Student: A tyrosine on a strand of the target lies against both CDR1 and CDR2 of this nanobody. The target is the RNase H type-2 domain of ribonuclease HIII from Exiguobacterium sibiricum.

Target sequence: WSVVGSDEVGKGDFFGPLVVVAAYVDKTKIELVRELGVRDSKNVSDPEIRTIARDLHAVIPYEYRILHNPDYNRMQRTMTQGKMTALLHNSALNGLLTRLDEPPQAILIDQFAEKAVYYKHLSGETNQVKDNVYFSTKAEGIHVAVAAASILARAIFLKEMDQLSRQTGTEIPKGAGAKVDQVAASLLLRYGPERLQEWTKYHFANTKKAEALAKK

Starting nanobody: EVQLVESGGGVVQPGGSLRLSCAASGFSFEHNQMYWYRQAAGIERELIASINMLDGADYVKSVKGRFTISRDNSENTMYLQMNSLRAEDTGLYYCATINFRLISFSGPYHWGQGTLVTVSS

The two are predicted to dock like this:
């Protein structure tokens, strides 16, 4: 099957953007995409992610959307992360579909919300992608297009994190754990709360934990 | 504020060449997808080329092999090299990007003013 797959990266990361990729794998390209090393992204190291992504851009079309922290924080005041994610998926899918000569045989979204909730989030959008759309929590195992989208999304996220590390002068950790709290506290002391908002999903609990650590 | 300014349009004979430029400001140029669109008289804007942060380029069939999209991140400028121009390439050429400060996320929302390309003998 020739499939469009989509996936997101960064939802659980305090630092960095929310990234969504939609990727198209024509049925004649499935074997080539696998030969480049595309597989379940959980089984791919960060260095391999960067290599595979560079190779993929020559082989398959894809669209991506990067919701950077200032825009994320502005939108978070009026909408949930789930709604932001749905809007980004729909936007990336619309962009990719306009570039294809023929419609894909299926569109497979790595499920982050129930189908009904996903489309409720989109209710205000004039261009909703509805035809042949399927949702699965194991979508990377169903079609390589989702694995490709996941790998591309991680590569983009890693490039954004590299830029954040350069901007802050500090190696920026992934995730939302205790190391993230410590780095956030150090950045809060060094740059202040307005600058921290430029680099973080500020509504996460990590902000208050970092504030508490900075007072010690 | 996002600003996109196209330049390099003009009048050229069939078979000729032009290089369009798009000077960009007010957003993360290097990391966002950038697009070229064109609009012939009486027709909606059509996508013709795109470039992504990994320098992956994509083209519609009617321009593939004749047009080349590129960019210079140090100057925040995108380019469209147009070779072997044809009469049907006549139109207003726009650069575009996505702006998340609007309510809707469908398609490009920031447009330049366009630069006119006329291919005629």
């Amino acid at each position: 099957w020739s499939v469009v797959g989509s996936d997101e990266v960064g939802k659980g990361d305090f630092f960095g953007p929310l990234v969504v990729v939609a990727a198209y794998v024509d049925k004649t390209k499935i074997e080539l995409v696998r030969e480049l090393g595309v597989r379940d992204s959980k089984n791919v190291s960060d260095p391999e992610i960067r290599t595979i992504a560079r190779d993929l851009h020559a082989v398959i079309p894809y669209e991506y959307r990067i919701l950077h922290n200032p825009d994320y924080n502005r939108m978070q005041r009026t909408m949930t992360q789930g709604k932001m994610t749905a809007l980004l998926h729909n936007s990336a899918l619309n962009g990719l579909l306009t570039r294809l000569d023929e419609p894909p045989q299926a569109i497979l979204i790595d499920q982050f919300a129930e189908k009904a909730v996903y489309y409720k989030h989109l209710s205000g959008e004039t261009n909703q992608v509805k035809d042949n759309v399927y949702f699965s929590t194991k979508a990377e195992g169903i079609h390589v297009a989702v694995a490709a989208a996941s790998i591309l999304a991680r590569a983009i996220f890693l490039k954004e994190m590299d830029q954040l590390s350069r901007q802050t002068g500090t190696e920026i950790p992934k995730g939302a754990g205790a190391k993230v709290d410590q780095v956030a506290a150090s950045l809060l002391l060094r740059y202040g709360p307005e600058r921290l908002q430029e680099w973080t999903k500020y509504h996460f609990a990590n902000t208050k934990k970092a504030e508490a650590l900075a007072k010690k | 504020e996002v600003q996109l300014v196209e330049s390099g349009g003009g009048v050229v004979q069939p078979g000729g060449s032009l290089r369009l430029s798009c000077a960009a400001s007010g957003f993360s140029f290097e990391h966002n997808q950038m697009y070229w669109y064109r609009q012939a008289a009486g027709i909606e804007r059509e996508l013709i080329a795109s470039i992504n942060m990994l320098d992956g380029a994509d083209y519609v069939k009617s321009v593939k092999g004749r047009f080349t999209i590129s960019r210079d991140n140090s100057e925040n400028t995108m380019y469209l090299q147009m070779n072997s121009l044809r009469a049907e390439d006549t139109g207003l050429y726009y650069c575009a990007t996505i702006n998340f400060r609007l309510i809707s996320f469908s398609g490009p929302y920031h447009w330049g003013q366009g630069t006119l390309v006329t291919v005629s003998s």

Tutor: That tyrosine is target Y64. Numbering runs sequentially along each chain, with no antibody scheme. All structures and outcomes here are predicted, not measured.

Student: What does N32S+Q33I+N52D do to the nanobody?

Tutor: Binder N32 grazes target Y64 and H68, Q33 hydrogen-bonds to the backbone of target Y64, and N52 to target Y62. The variant scores far below the start and is dropped. The model cannot place it reliably, so contacts cannot show which substitution is responsible.

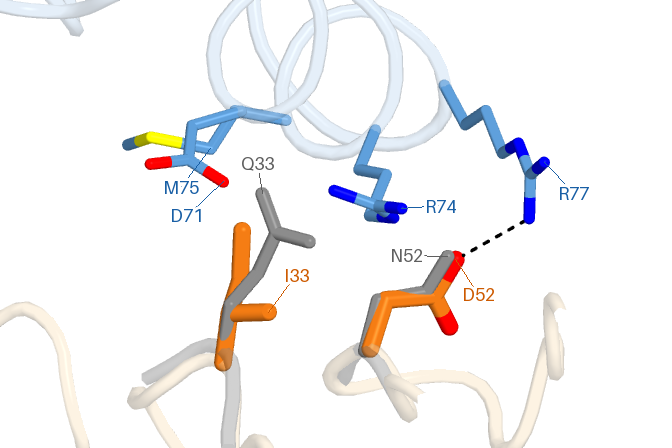
Q33I+N52D near target D71, R74, M75 and R77, with the old binder laid onto the new pose, old side chains gray, new ones orange and target residues blue. Throughout, dashed lines are the polar contacts of just the one model drawn; only those that persist from model to model count as bonds in the text.

Student: What about D58Y+I98V+I103L?

Tutor: In CDR2, D58 forms a salt bridge with target R99; in CDR3, I98 rests against target R65 and I103 brushes target E125. This step is predicted to be helpful and gives the best design so far. Y58 lies against R99 and hydrogen-bonds to its backbone, V98 stays on R65, and L103 reaches target R74 and M75. Added nonpolar contact may explain the gain, though no single substitution can be credited.

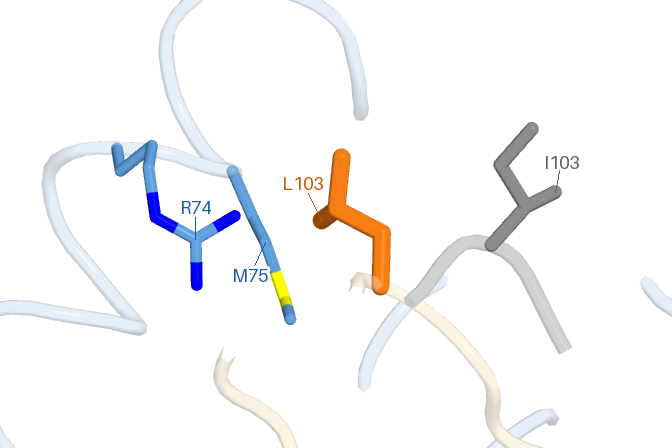
I103L with target R74 and M75.

Student: And S106G on top of that?

Tutor: S106, in CDR3, hydrogen-bonds to target E125. Glycine scores about level and is not kept. Its backbone bonds to target N94 and E125, so the hydroxyl seems dispensable.

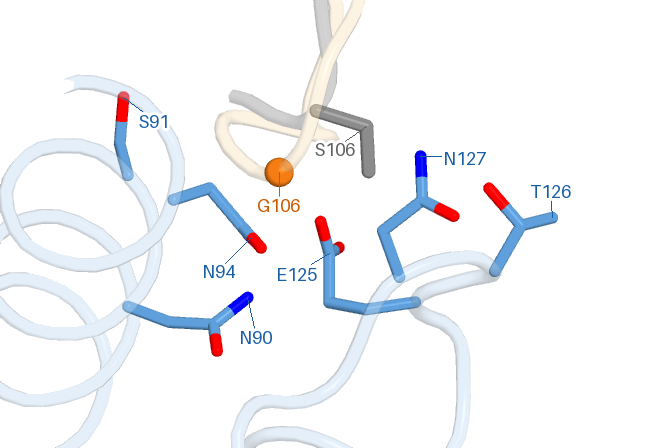
S106G with target N90, S91, N94, E125, T126 and N127.

Student: How does A57H fare?

Tutor: Binder A57, in CDR2, only skims the target's own H57. The variant is more likely to bind, by the model, and becomes the best design so far. The new histidine just reaches target R99, while binder L54 gains contact with target Y62. The benefit may be indirect, through the seating of the loop.

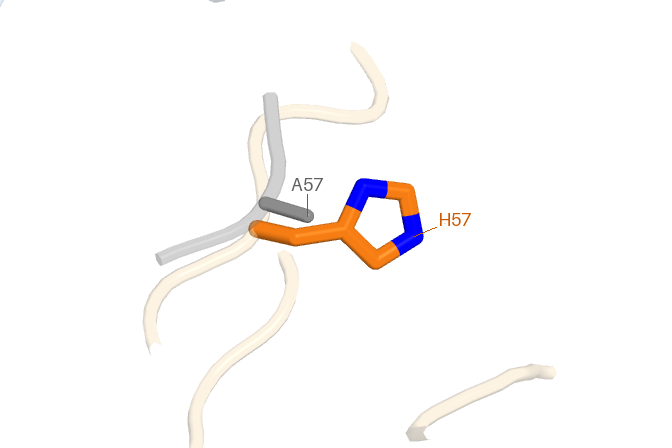
A57H, with no target residue close enough to draw.

Student: What happens with D55Q+R101S+L102G?

Tutor: Binder D55 grazes target H57. In CDR3, the backbone of R101 bonds to target R74, which L102 brushes. The set is predicted to be harmless but no improvement, and is left behind. Q55 and G102 stay marginal, and the S101 backbone bonds to target D71, suggesting that these side chains contribute little.

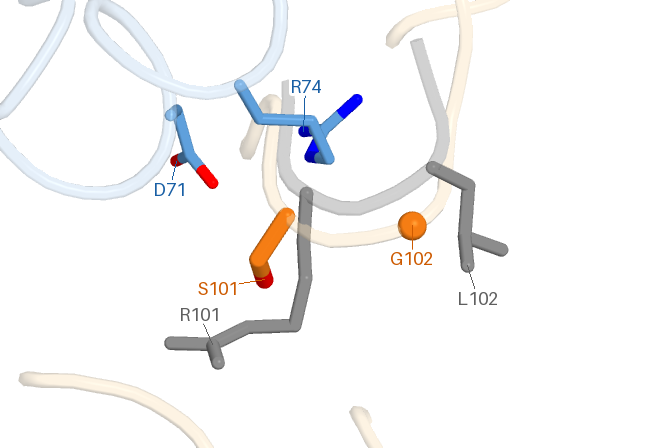
R101S+L102G with target D71 and R74.

Student: And Q33I+H57A+R101S?

Tutor: Q33, in CDR1, hydrogen-bonds to target E63 and Y64, binder H57 skims target R99, and R101 has its backbone bond to target R74. The result is inferior by the score and is dropped. S101 preserves the backbone bond and A57 has no lasting contact. I33 still touches E63 and Y64 but loses the hydrogen bonds. That is a plausible cost, although this step also undoes the helpful A57H.

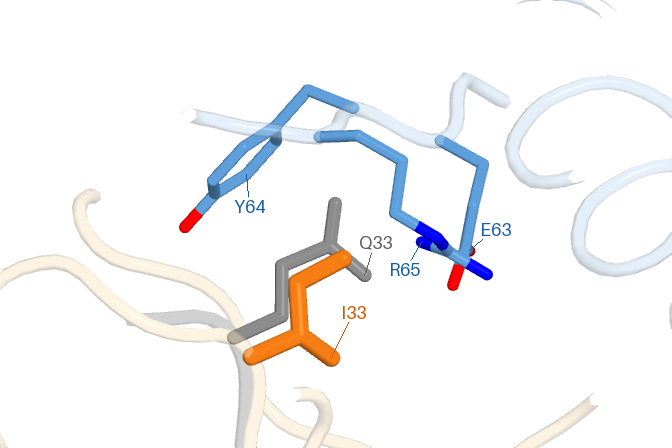
Q33I with target E63, Y64 and R65.

Student: What comes of L54N+F105R+P108N?

Tutor: L54, in CDR2, nestles against target Y62, I156 and K159. In CDR3, F105 covers target M75, M79 and L87, and P108 grazes target S91. The variant is about as likely to bind, by the model, so the best design so far stands. N54 hydrogen-bonds to target H57, Y62 and K159, R105 forms a salt bridge with target E125, and N108 has no steady partner. New polar contacts may offset the lost hydrophobic ones.

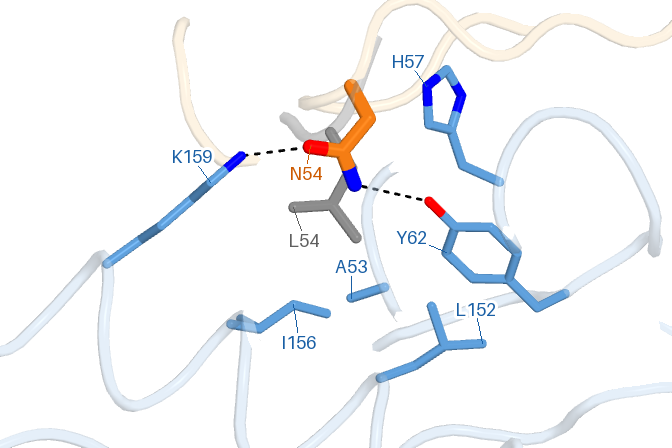
L54N with target A53, H57, Y62, L152, I156 and K159.

Student: What does R101S do alone?

Tutor: R101 holds target R74 through its backbone. Serine scores slightly below it and is not adopted. The S101 backbone bonds to target D71 and R74, but binder Y35 and L47 ease away from target E63 and R99. Any cost may arise there, since the local contacts do not explain it.

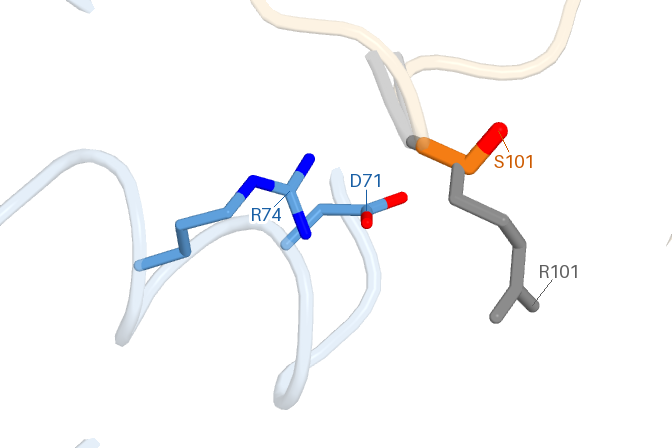
R101S with target D71 and R74.

Student: How about H31E+Y58F+R101V?

Tutor: H31, in CDR1, hydrogen-bonds to target E160 and touches target Q163; Y58 lies on target R99, and R101 bonds to target R74. This variant is expected to be a weaker binder and is set aside. F58 and V101 keep those contacts, but E31 puts a negative charge beside E160. Repulsion is a likely contributor despite a new bond to target H68, though the step does not isolate it.

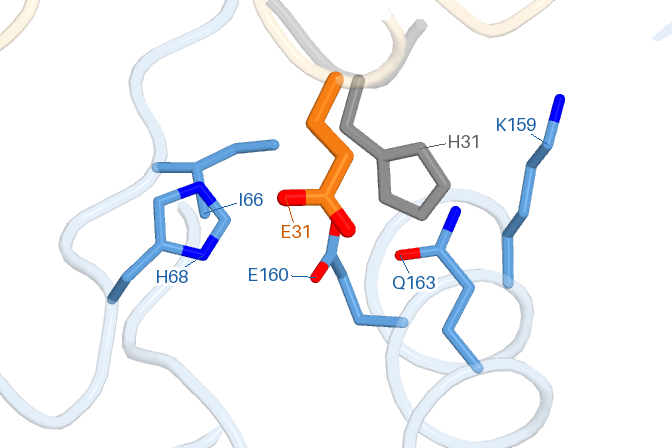
H31E with target I66, H68, K159, E160 and Q163.

Student: And L102W?

Tutor: Binder L102 hardly reaches target R74. Tryptophan is predicted to be harmless, without a gain, and is not kept. It makes the same glancing contact, so its bulk apparently finds nothing to fill.

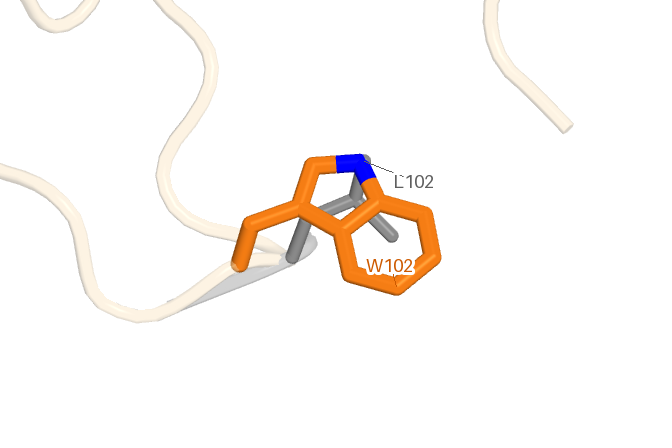
L102W, with no target residue near enough to show.

Student: Next door, what about L103Y?

Tutor: Binder L103 sits against target R74 and M75. The two versions score about the same, and leucine stays. Tyrosine retains both contacts and adds a hydrogen bond to R74, but some CDR1 contacts fade, perhaps cancelling any benefit.

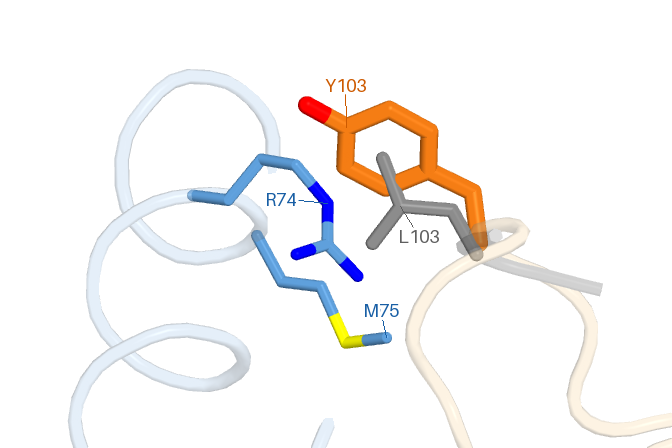
L103Y with target R74 and M75.

Student: What does N32I do?

Tutor: N32, in CDR1, lightly touches target Y64 and H68. The substitution is predicted to be harmful and is dropped. Isoleucine touches them just as lightly, but its neighbours H31 and Q33 lose backbone hydrogen bonds to Y64. Asparagine may therefore help shape the loop for pairing with the target strand.

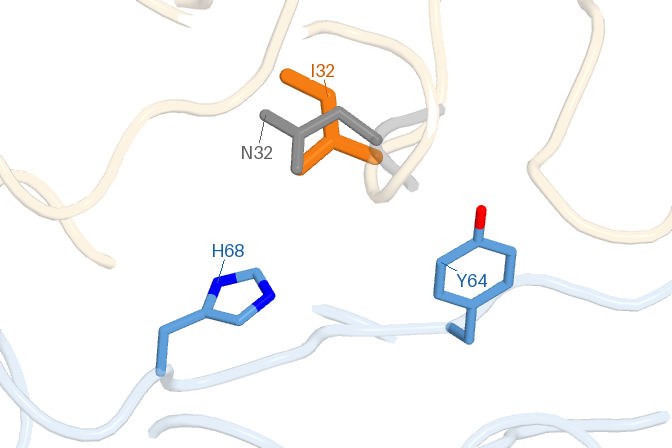
N32I with target Y64 and H68.

Student: And Y58E?

Tutor: Binder Y58 rests against target R99. Glutamate scores below it, so tyrosine remains. E58 forms a salt bridge with R99, touches target P61 and bonds to the backbone of target Y62, while binder Q33 loses its bond to target E63. A carboxylate is costly to pull out of water, so a ring lying along the arginine may be worth more than the charge pair.

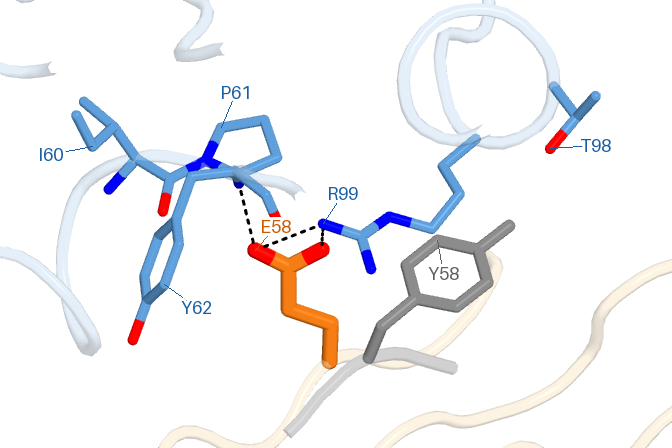
Y58E with target I60, P61, Y62, T98 and R99.

Student: How does Q33I+N52D+Y58D compare?

Tutor: Q33 bonds to target E63 and Y64, N52 bonds to target Y62, and Y58 meets target R99. By the model, this variant is far less likely to bind, and it is discarded. D52 keeps the Y62 bond, D58 pairs with R99, and I33 again loses the hydrogen bonds. Binder F100 also slips off target L67 and L88. Losing the glutamine and tyrosine together may unsettle the interface, but their shares are unclear.

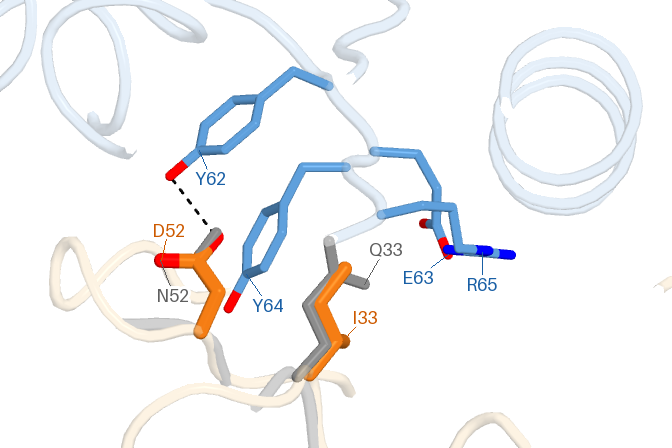
Q33I+N52D with target Y62, E63, Y64 and R65.

Student: What about Y58N+F100V+F105R?

Tutor: Besides Y58 on target R99, this replaces F100, set among target R65, L67, M75 and L88, and F105, on target M75, M79 and L87. The combination is inferior by the score and is not kept. N58 still meets R99, but V100 only grazes its surroundings and R105 offers just a backbone bond to target E125. Uncovering the hydrophobic patch probably hurts. F105R was tolerated in another combination, which casts suspicion on the other substitutions.

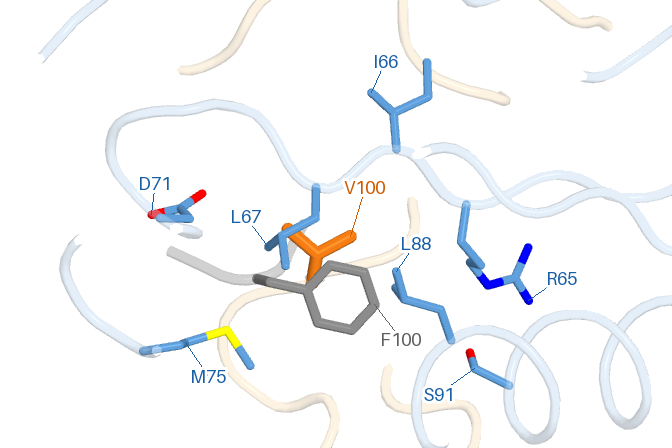
F100V with target R65, I66, L67, D71, M75, L88 and S91.

Student: And N52D by itself?

Tutor: N52, in CDR2, hydrogen-bonds to target Y62 and lies against it and target Y64. With aspartate, the nanobody is expected to be a stronger binder and becomes the best design so far. The local contacts are unchanged and do not explain why, although binder H31 and D55 gain bonds to target Q163 and H57. The earlier losses involving N52D therefore probably reflect the substitutions that accompany it.

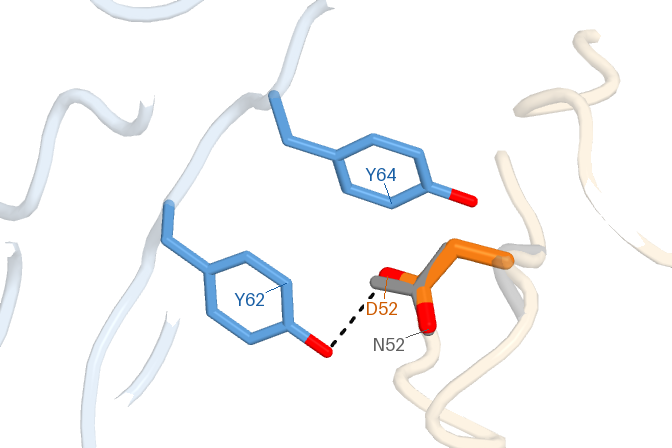
N52D with target Y62 and Y64.

Student: What does L54F+S106T+Y109F do?

Tutor: L54 contacts target Y62, I156 and K159. In CDR3, the S106 backbone bonds to target E125, and Y109 brushes target R65. This step is superior by the score and is carried forward. F54 keeps the leucine's partners and adds target A53, H57, L152 and A155. T106 retains the backbone bond, and F109 has no steady contact. Fuller occupation of a largely hydrophobic pocket is the likeliest reason, though L54F is not tested alone.

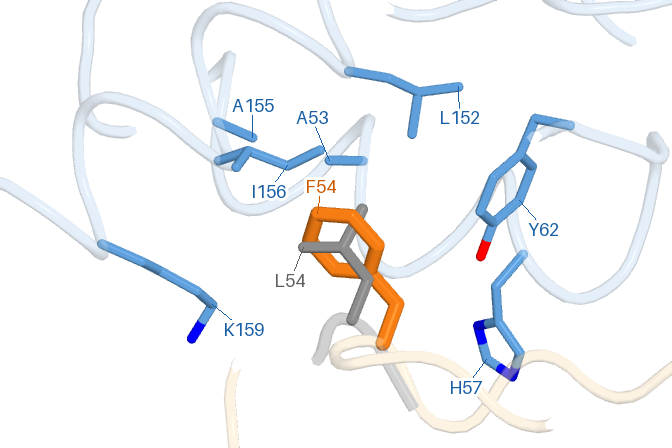
L54F with target A53, H57, Y62, L152, A155, I156 and K159.

Student: Where does that leave the design?

Tutor: That variant is the overall best, carrying N52D+L54F+A57H+D58Y+I98V+I103L+S106T+Y109F. It scores far above the start, and its interface is predicted with confidence.

Final nanobody: EVQLVESGGGVVQPGGSLRLSCAASGFSFEHNQMYWYRQAAGIERELIASIDMFDGHYYVKSVKGRFTISRDNSENTMYLQMNSLRAEDTGLYYCATVNFRLLSFTGPFHWGQGTLVTVSS

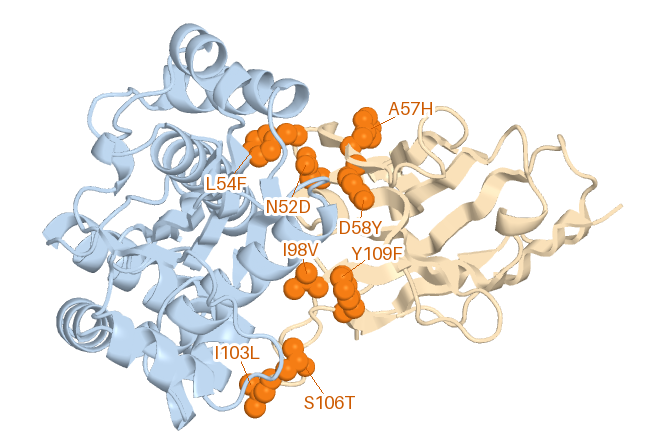
The whole final complex, with the target pale blue, the binder pale orange and side chains that differ from the start as orange spheres.

Student: So what does this target want from a binder?

Tutor: The predictions favor a polar centre with hydrophobic contacts on either side. At the centre, binder H31, Q33, Y35 and D52 hydrogen-bond to the target strand from Y62 to R65, with N32 probably supporting CDR1 and M53 resting on target Y64. On one side, the best design puts aromatic F54 in the pocket beside target L152 and I156. On the other, F100, L103 and F105 cover target L67, M75, L87 and L88. Near target R99, the model prefers histidine at binder position 57 and tyrosine at 58, while positions 102 and 106 tolerate change.

The predictions disfavor isoleucine at binder position 32 and an acid at 58, even with its salt bridge. With less certainty, since the evidence comes from combined substitutions, they also argue against a nonpolar residue at 33, a small one at 100, and a negative charge at 31 beside target E160.